# Designing a nanobody against a carboxymuconolactone decarboxylase family protein

The target is a carboxymuconolactone decarboxylase family protein from Hyphomicrobiales.

Target sequence: MDLERFDKGMDTRKSVLSTEHVENTFRNVNDFTRPLQDMITEICWGQAWADPALDRPRRSILTLGILATLGRFAEFETHLRAGVRNGLTKAELQAMLTHIAVYCGMPIAVECARSMQKVLDAEPM

Starting nanobody, the first parent (both chains numbered sequentially): QVQLQESGGGLVQPGGSLRLSCAASGRTDTTRFMGWFRQAPGKGREFVASINALGGLTDYTDSVKGRFTISRDNAKNTMYLQMNNLKPEDTATYYCARLDGPGDYKDEESYDHWGQGTQVTVSS

Computed backbone of the complex, before any changes:
Amino acid sequence: MDLERFDKGMDTRKSVLSTEHVENTFRNVNDFTRPLQDMITEICWGQAWADPALDRPRRSILTLGILATLGRFAEFETHLRAGVRNGLTKAELQAMLTHIAVYCGMPIAVECARSMQKVLDAEPM
Amino acid sequence: QVQLQESGGGLVQPGGSLRLSCAASGRTDTTRFMGWFRQAPGKGREFVASINALGGLTDYTDSVKGRFTISRDNAKNTMYLQMNNLKPEDTATYYCARLDGPGDYKDEESYDHWGQGTQVTVSS
């Protein structure tokens, strides 16, 4: 494990998802799951998410598209909250729904739209 | 074509309150963040507060936490800064700003659109 990349990954993970979310994740880590969580922190967060080649809004859009395609809507909502926190715009959310509908079909796009509305209704606007 | 217009500045005694408004015109659906910055005489412009466009998530510089509250009214396209328990060190020109492009909402260089500024003076 690269400790410098792990530390950067922890900072990035907390910045993107929130400190509270990350602390809850690690509260549930045990000897069986720790190697996976360390790899996630070092590589997903310390290498991929820490790379400025895709800024956070663009990287969030990519991640949301992947999760929509996989049908992982619980994770989609987590990353939608993170994306909105990190500056996703209304225009981008609407464009993303259209793009998902074209490439994944209308049922997936409708489910994404429900998740978006749920997240937006929970925030003061 | 985006325009920002501040209002609500003025002279107030220490411990007093003011509410600043920032009315936005033009396209609003491409906003990532709105922010307030301030510039005291002879100093650079510093970050005060921010709000994300869609979620109402806020951040503040340490010296104003607990005293200032940023909010938005999307129906009016207006951002507010409620300033309570004002101190002489809060004396500055306050600017609203809008971030549409890439960048950190704490960095003034990231902001694409600026208002003209409104003066806040806290003096006994």

All structures and binding outcomes here are computed rather than measured.

## Candidate 1

Problem: Suppose L to F at position 54 and L to S at position 57 are introduced. What happens to binding?

Solution: It probably weakens greatly, and no reliable pose emerges. In the parent's CDR2, L54 nestles among target V84, T89, K90, L93, L120 and M125, while L57 lies against target R85. A rigid ring may fit the largely hydrophobic site poorly, though either change could be responsible.

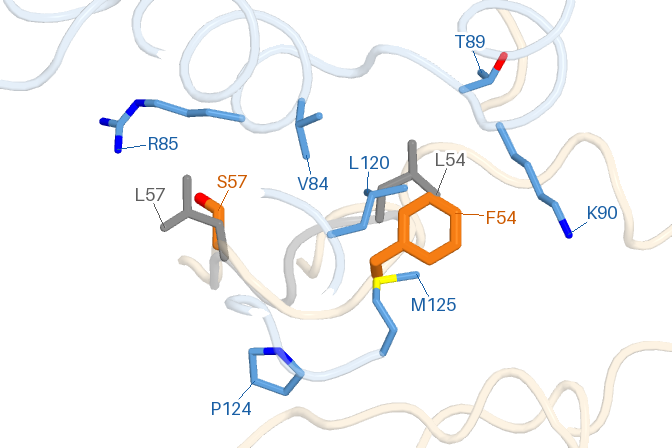
L to F at 54 and L to S at 57, overlaid on the parent's pose near target V84, R85 and L120, with old side chains gray, new ones orange and target residues blue. Dashes in these pictures mark polar contacts in a single prediction; some don't hold up in repeat predictions, and the text doesn't count them.

## Candidate 2

Problem: Verdict on F to D at position 33 with A to M at position 53?

Solution: Strongly detrimental in the prediction, with no dependable placement. The parent's F33, in CDR1, covers target N86 and G87, while A53 has no steady contact. Trading that ring for a small charged group plausibly costs packing.

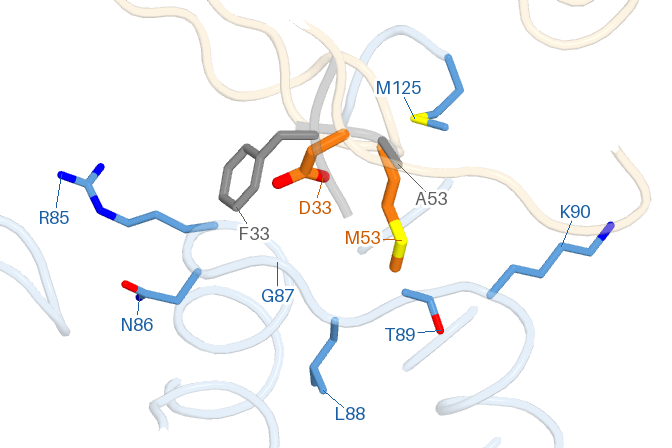
F to D at 33 and A to M at 53, overlaid near target N86 and G87.

## Candidate 3

Problem: How is recognition affected by R to N at position 32, A to Y at 53, L to Q at 54 and G to K at 55?

Solution: Predicted recognition suffers badly, leaving the pose uncertain. The parent's R32 touches target P57, G87 and T89, hydrogen-bonds to G87's backbone and forms a salt bridge with target E92. Asparagine lacks its reach and charge, but four changes share the blame.

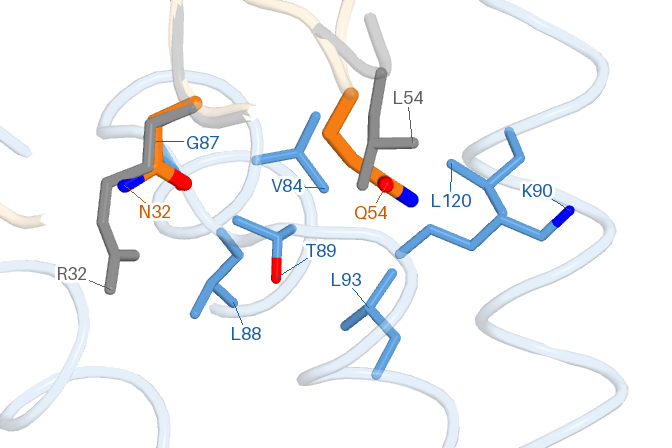
L to Q at 54 and R to N at 32, overlaid near target V84, G87 and T89.

## Candidate 4

Problem: Describe the change in predicted affinity from T to N at position 30 and T to V at position 31.

Solution: Predicted affinity rises, and this becomes the parent. Both CDR1 positions only graze target T89 before and after, and binder G56 loses its backbone hydrogen bond with target P124. The contacts do not explain the gain.

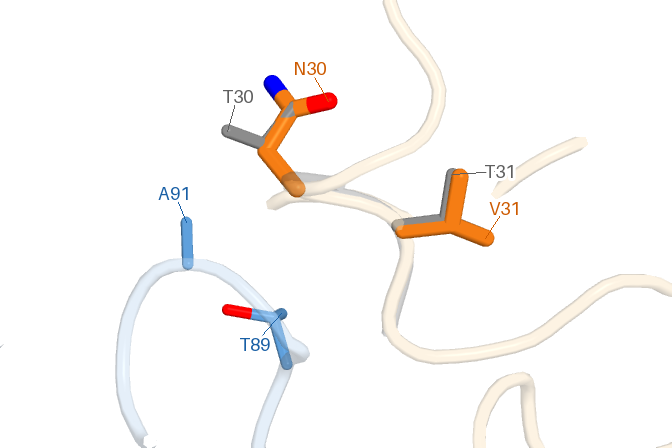
T to N at 30 and T to V at 31, near target T89 and A91.

## Candidate 5

Problem: Are R to I at position 32, G to S at 55, L to S at 57 and P to D at 102 likely to strengthen binding?

Solution: No, they probably weaken it severely, and the pose is unresolved. Isoleucine cannot reproduce R32's polar bonds. In CDR3, P102 skims target D55, which an aspartate might repel. Neither effect is isolated.

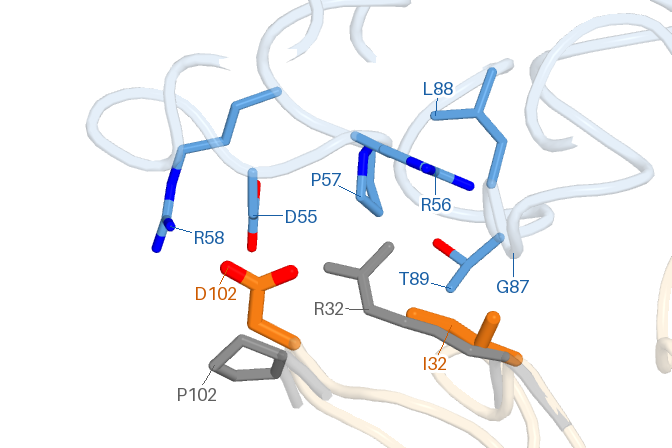
R to I at 32 and P to D at 102, overlaid near target D55, P57 and G87.

## Candidate 6

Problem: Predict how N to Y at position 30 and G to F at position 56 shift affinity.

Solution: Downward; affinity likely drops steeply, with no convincing pose. The parent's N30 and G56 merely brush target T89 and P124, respectively. Rings may crowd these edges, or CDR2 may need glycine's flexibility at 56.

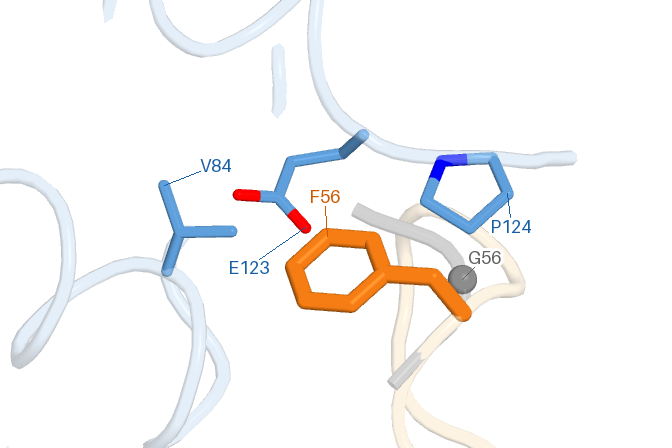
G to F at 56, near target V84, E123 and P124.

## Candidate 7

Problem: Suppose N to D at position 52 and G to D at position 55 are introduced. What follows?

Solution: Binding probably weakens greatly, and no trustworthy pose remains. The parent's N52 hydrogen-bonds to the backbone of target V84, and aspartate lacks its donor group. A charge at 55, beside that hydrophobic valine, may also hurt.

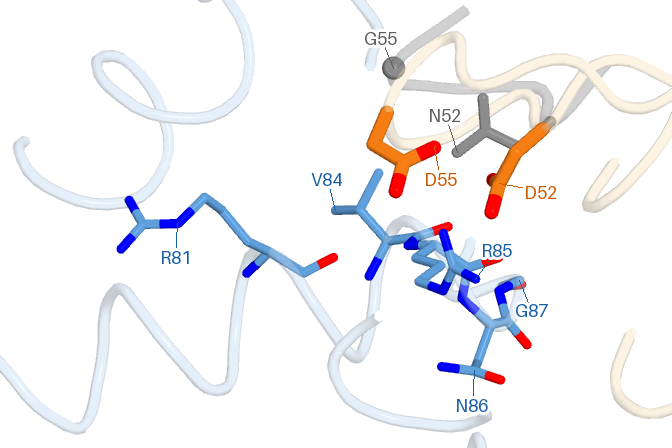
G to D at 55 and N to D at 52, overlaid near target V84 and R85.

## Candidate 8

Problem: Verdict on L to S at position 57 with D to S at position 104?

Solution: Beneficial in the prediction, so both carry forward. Serine retains only a faint contact with target R85, and position 104 has no steady contact either way. The gain is unexplained, but L57 looks dispensable, pointing suspicion in candidate 1 toward position 54.

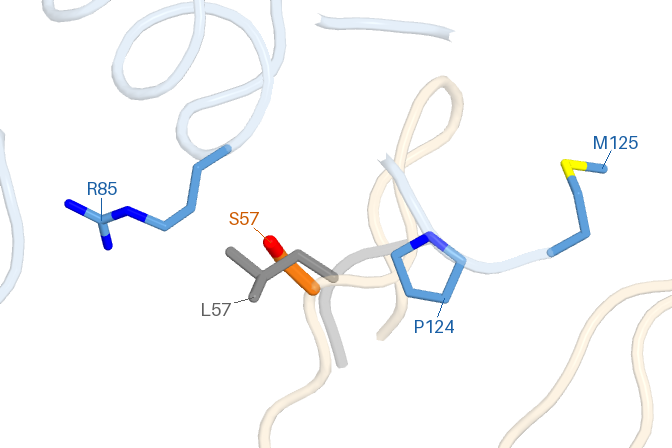
L to S at 57, near target R85, P124 and M125.

## Candidate 9

Problem: How is recognition affected by V to N at position 31 and G to Y at position 55?

Solution: Predicted recognition improves, giving a new parent. Where glycine hardly reached the target, tyrosine lies against V84, R85 and P124 and hydrogen-bonds to M125's backbone. Binder N52 adds a bond to target R85's backbone and P102 settles against target D55, although L54 leaves target V84. Position 31 stays peripheral, so filling the space at 55 is the likelier, though unproven, cause.

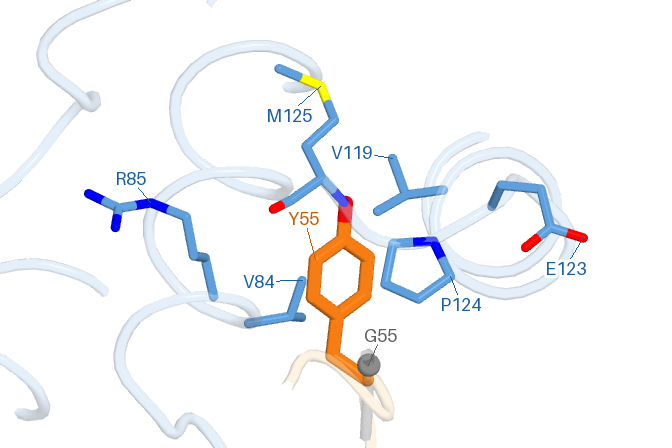
G to Y at 55, near target V84, R85, P124 and M125.

## Candidate 10

Problem: Describe the change in predicted affinity from D to Y at position 29, R to Y at 32, F to Y at 33 and L to G at 54.

Solution: Predicted affinity falls sharply, with no reliable pose. The parent's D29 rests on target K90 and A91, bonding backbone to backbone. Replacing it while removing R32's charge and L54's side chain probably disturbs several anchors together.

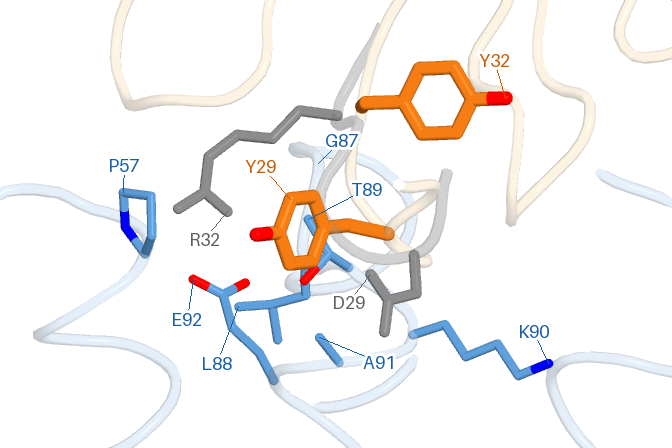
D to Y at 29 and R to Y at 32, overlaid near target K90, A91 and E92.

## Candidate 11

Problem: Are L to V at position 54 and Y to L at position 55 likely to strengthen binding?

Solution: No, they probably weaken it greatly. V54 touches target V84 and T89 but misses K90 and L120, suggesting valine is too short. L55 keeps target V84 and R85, swaps P124 for E123 and loses the bond to M125. Framework N74 picks up target M125, while binder D29 loses its packing against target K90.

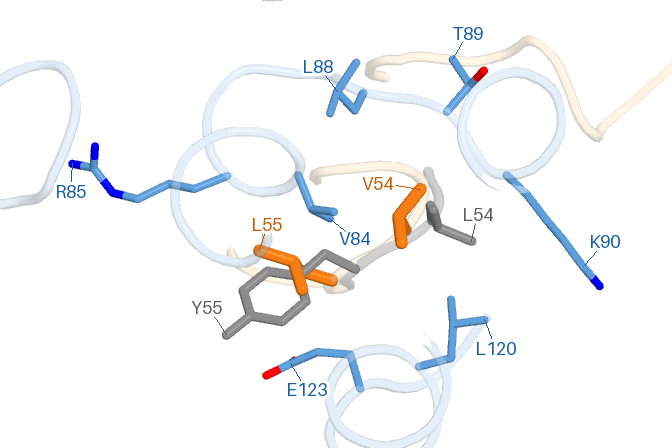
L to V at 54 and Y to L at 55, near target V84, K90 and L120.

## Candidate 12

Problem: Predict how N to V at position 31, Y to L at 55, L to Q at 99 and D to E at 100 shift affinity.

Solution: Upward; affinity likely rises, and this becomes the parent. L55 holds target V84 and R85 without tyrosine's hydrogen bond, and L54 regains target V84. Position 31 stays marginal, and 99 and 100 make no steady contact. No single change earns the credit, but leucine is acceptable at 55, implicating V54 in candidate 11.

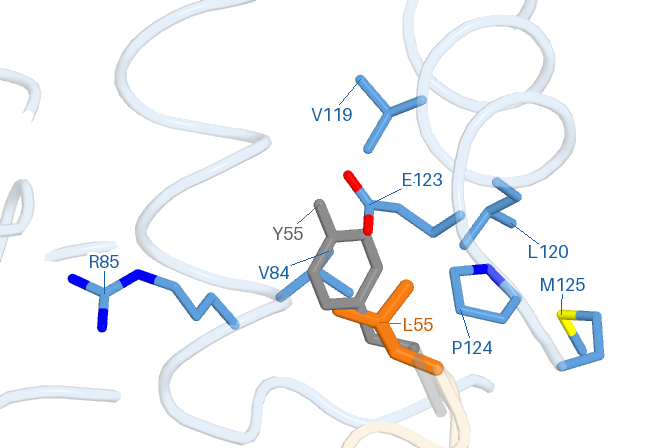
Y to L at 55, near target V84, R85 and P124.

## Candidate 13

Problem: Suppose N to H at position 30 and L to W at position 54 are introduced. What happens?

Solution: Binding probably weakens greatly, and the pose becomes uncertain. N30 only skirts target T89, so the likelier cause is tryptophan overfilling L54's place among target V84, K90 and L120.

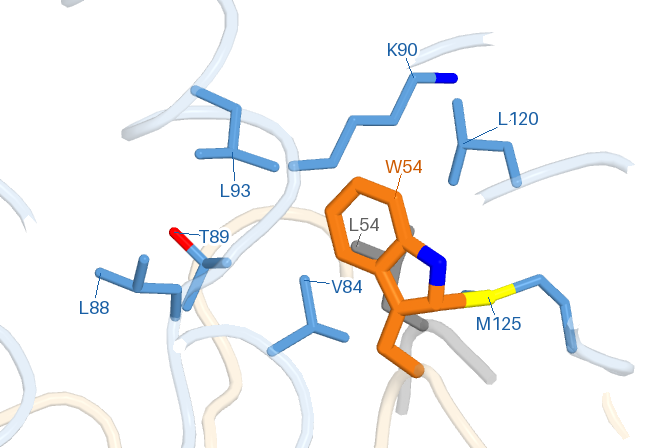
L to W at 54, near target V84, K90 and L120.

## Candidate 14

Problem: Verdict on N to Y at position 52 with P to E at position 102?

Solution: Strongly detrimental in the prediction, with no dependable placement. Tyrosine probably cannot mimic N52's bonds to the backbone of target V84 and R85. Glutamate replaces a proline resting on target D55 and P57, possibly adding repulsion.

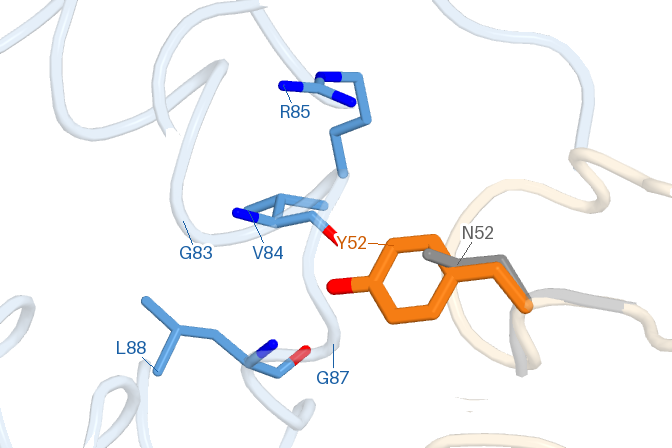
N to Y at 52, overlaid near target V84, R85 and G87.

## Candidate 15

Problem: How is recognition affected by D to G at position 29 and F to H at position 33?

Solution: Predicted recognition suffers badly. G29 loses steady contact with target K90 and A91, including the backbone bond, perhaps because glycine loosens CDR1. H33 keeps target N86 and bonds to R85's backbone but leaves G87. Binder N30 replaces R32 against target T89. The new contacts apparently fail to compensate.

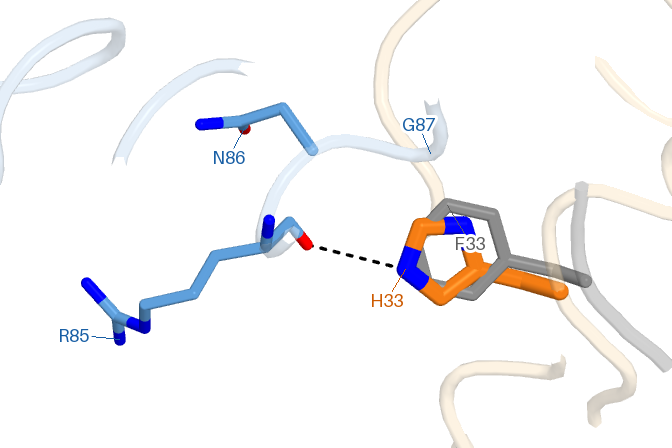
F to H at 33, near target R85, N86 and G87.

## Candidate 16

Problem: Describe the change in predicted affinity from R to T at position 32 and P to M at position 102.

Solution: Predicted affinity falls sharply, leaving no convincing pose. Threonine cannot form R32's salt bridge with target E92, and methionine lacks proline's rigidity beside target D55 and P57. Either loss could matter.

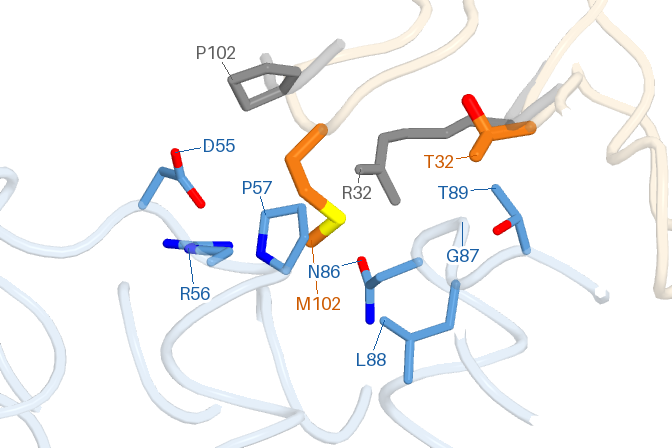
R to T at 32 and P to M at 102, overlaid near target D55, P57 and G87.

## What the target favors

Candidate 12 is the best design, predicted to bind far better than the start, with a moderately confident interface. It carries N30, V31, L55, S57, Q99, E100 and S104.

Final sequence: QVQLQESGGGLVQPGGSLRLSCAASGRTDNVRFMGWFRQAPGKGREFVASINALLGSTDYTDSVKGRFTISRDNAKNTMYLQMNNLKPEDTATYYCARQEGPGSYKDEESYDHWGQGTQVTVSS

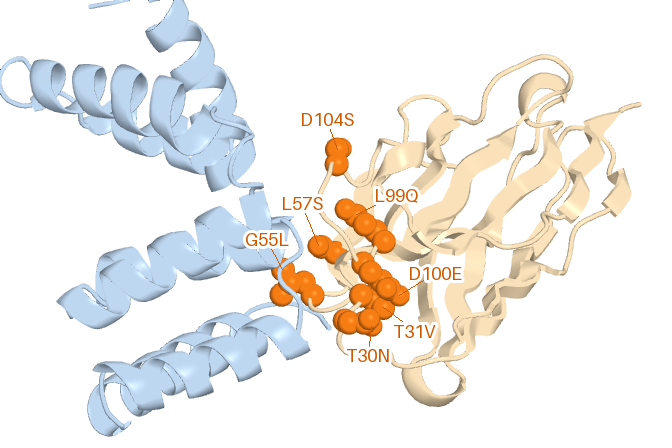
The final complex, with the target pale blue, the binder pale orange and side chains differing from the start as orange spheres.

The predictions favor a binder that grips the target's stretch from V84 to E92. In CDR1, they favor D29 against target K90 and A91, a long positive R32 reaching target G87 and E92, and aromatic F33 over target N86 and G87. In CDR2, they favor N52's amide for backbone bonds, leucine at 54 among target V84, K90 and L120, and leucine or tyrosine at 55 against target V84 and R85. In CDR3, compact P102 suits target D55 and P57.

Positions 31 and 57 appear more forgiving. The predictions argue against replacing R32 or N52, making 54 larger, smaller or polar, and placing charge at 55 or acid at 102. Every candidate combines changes, so these preferences remain inferences.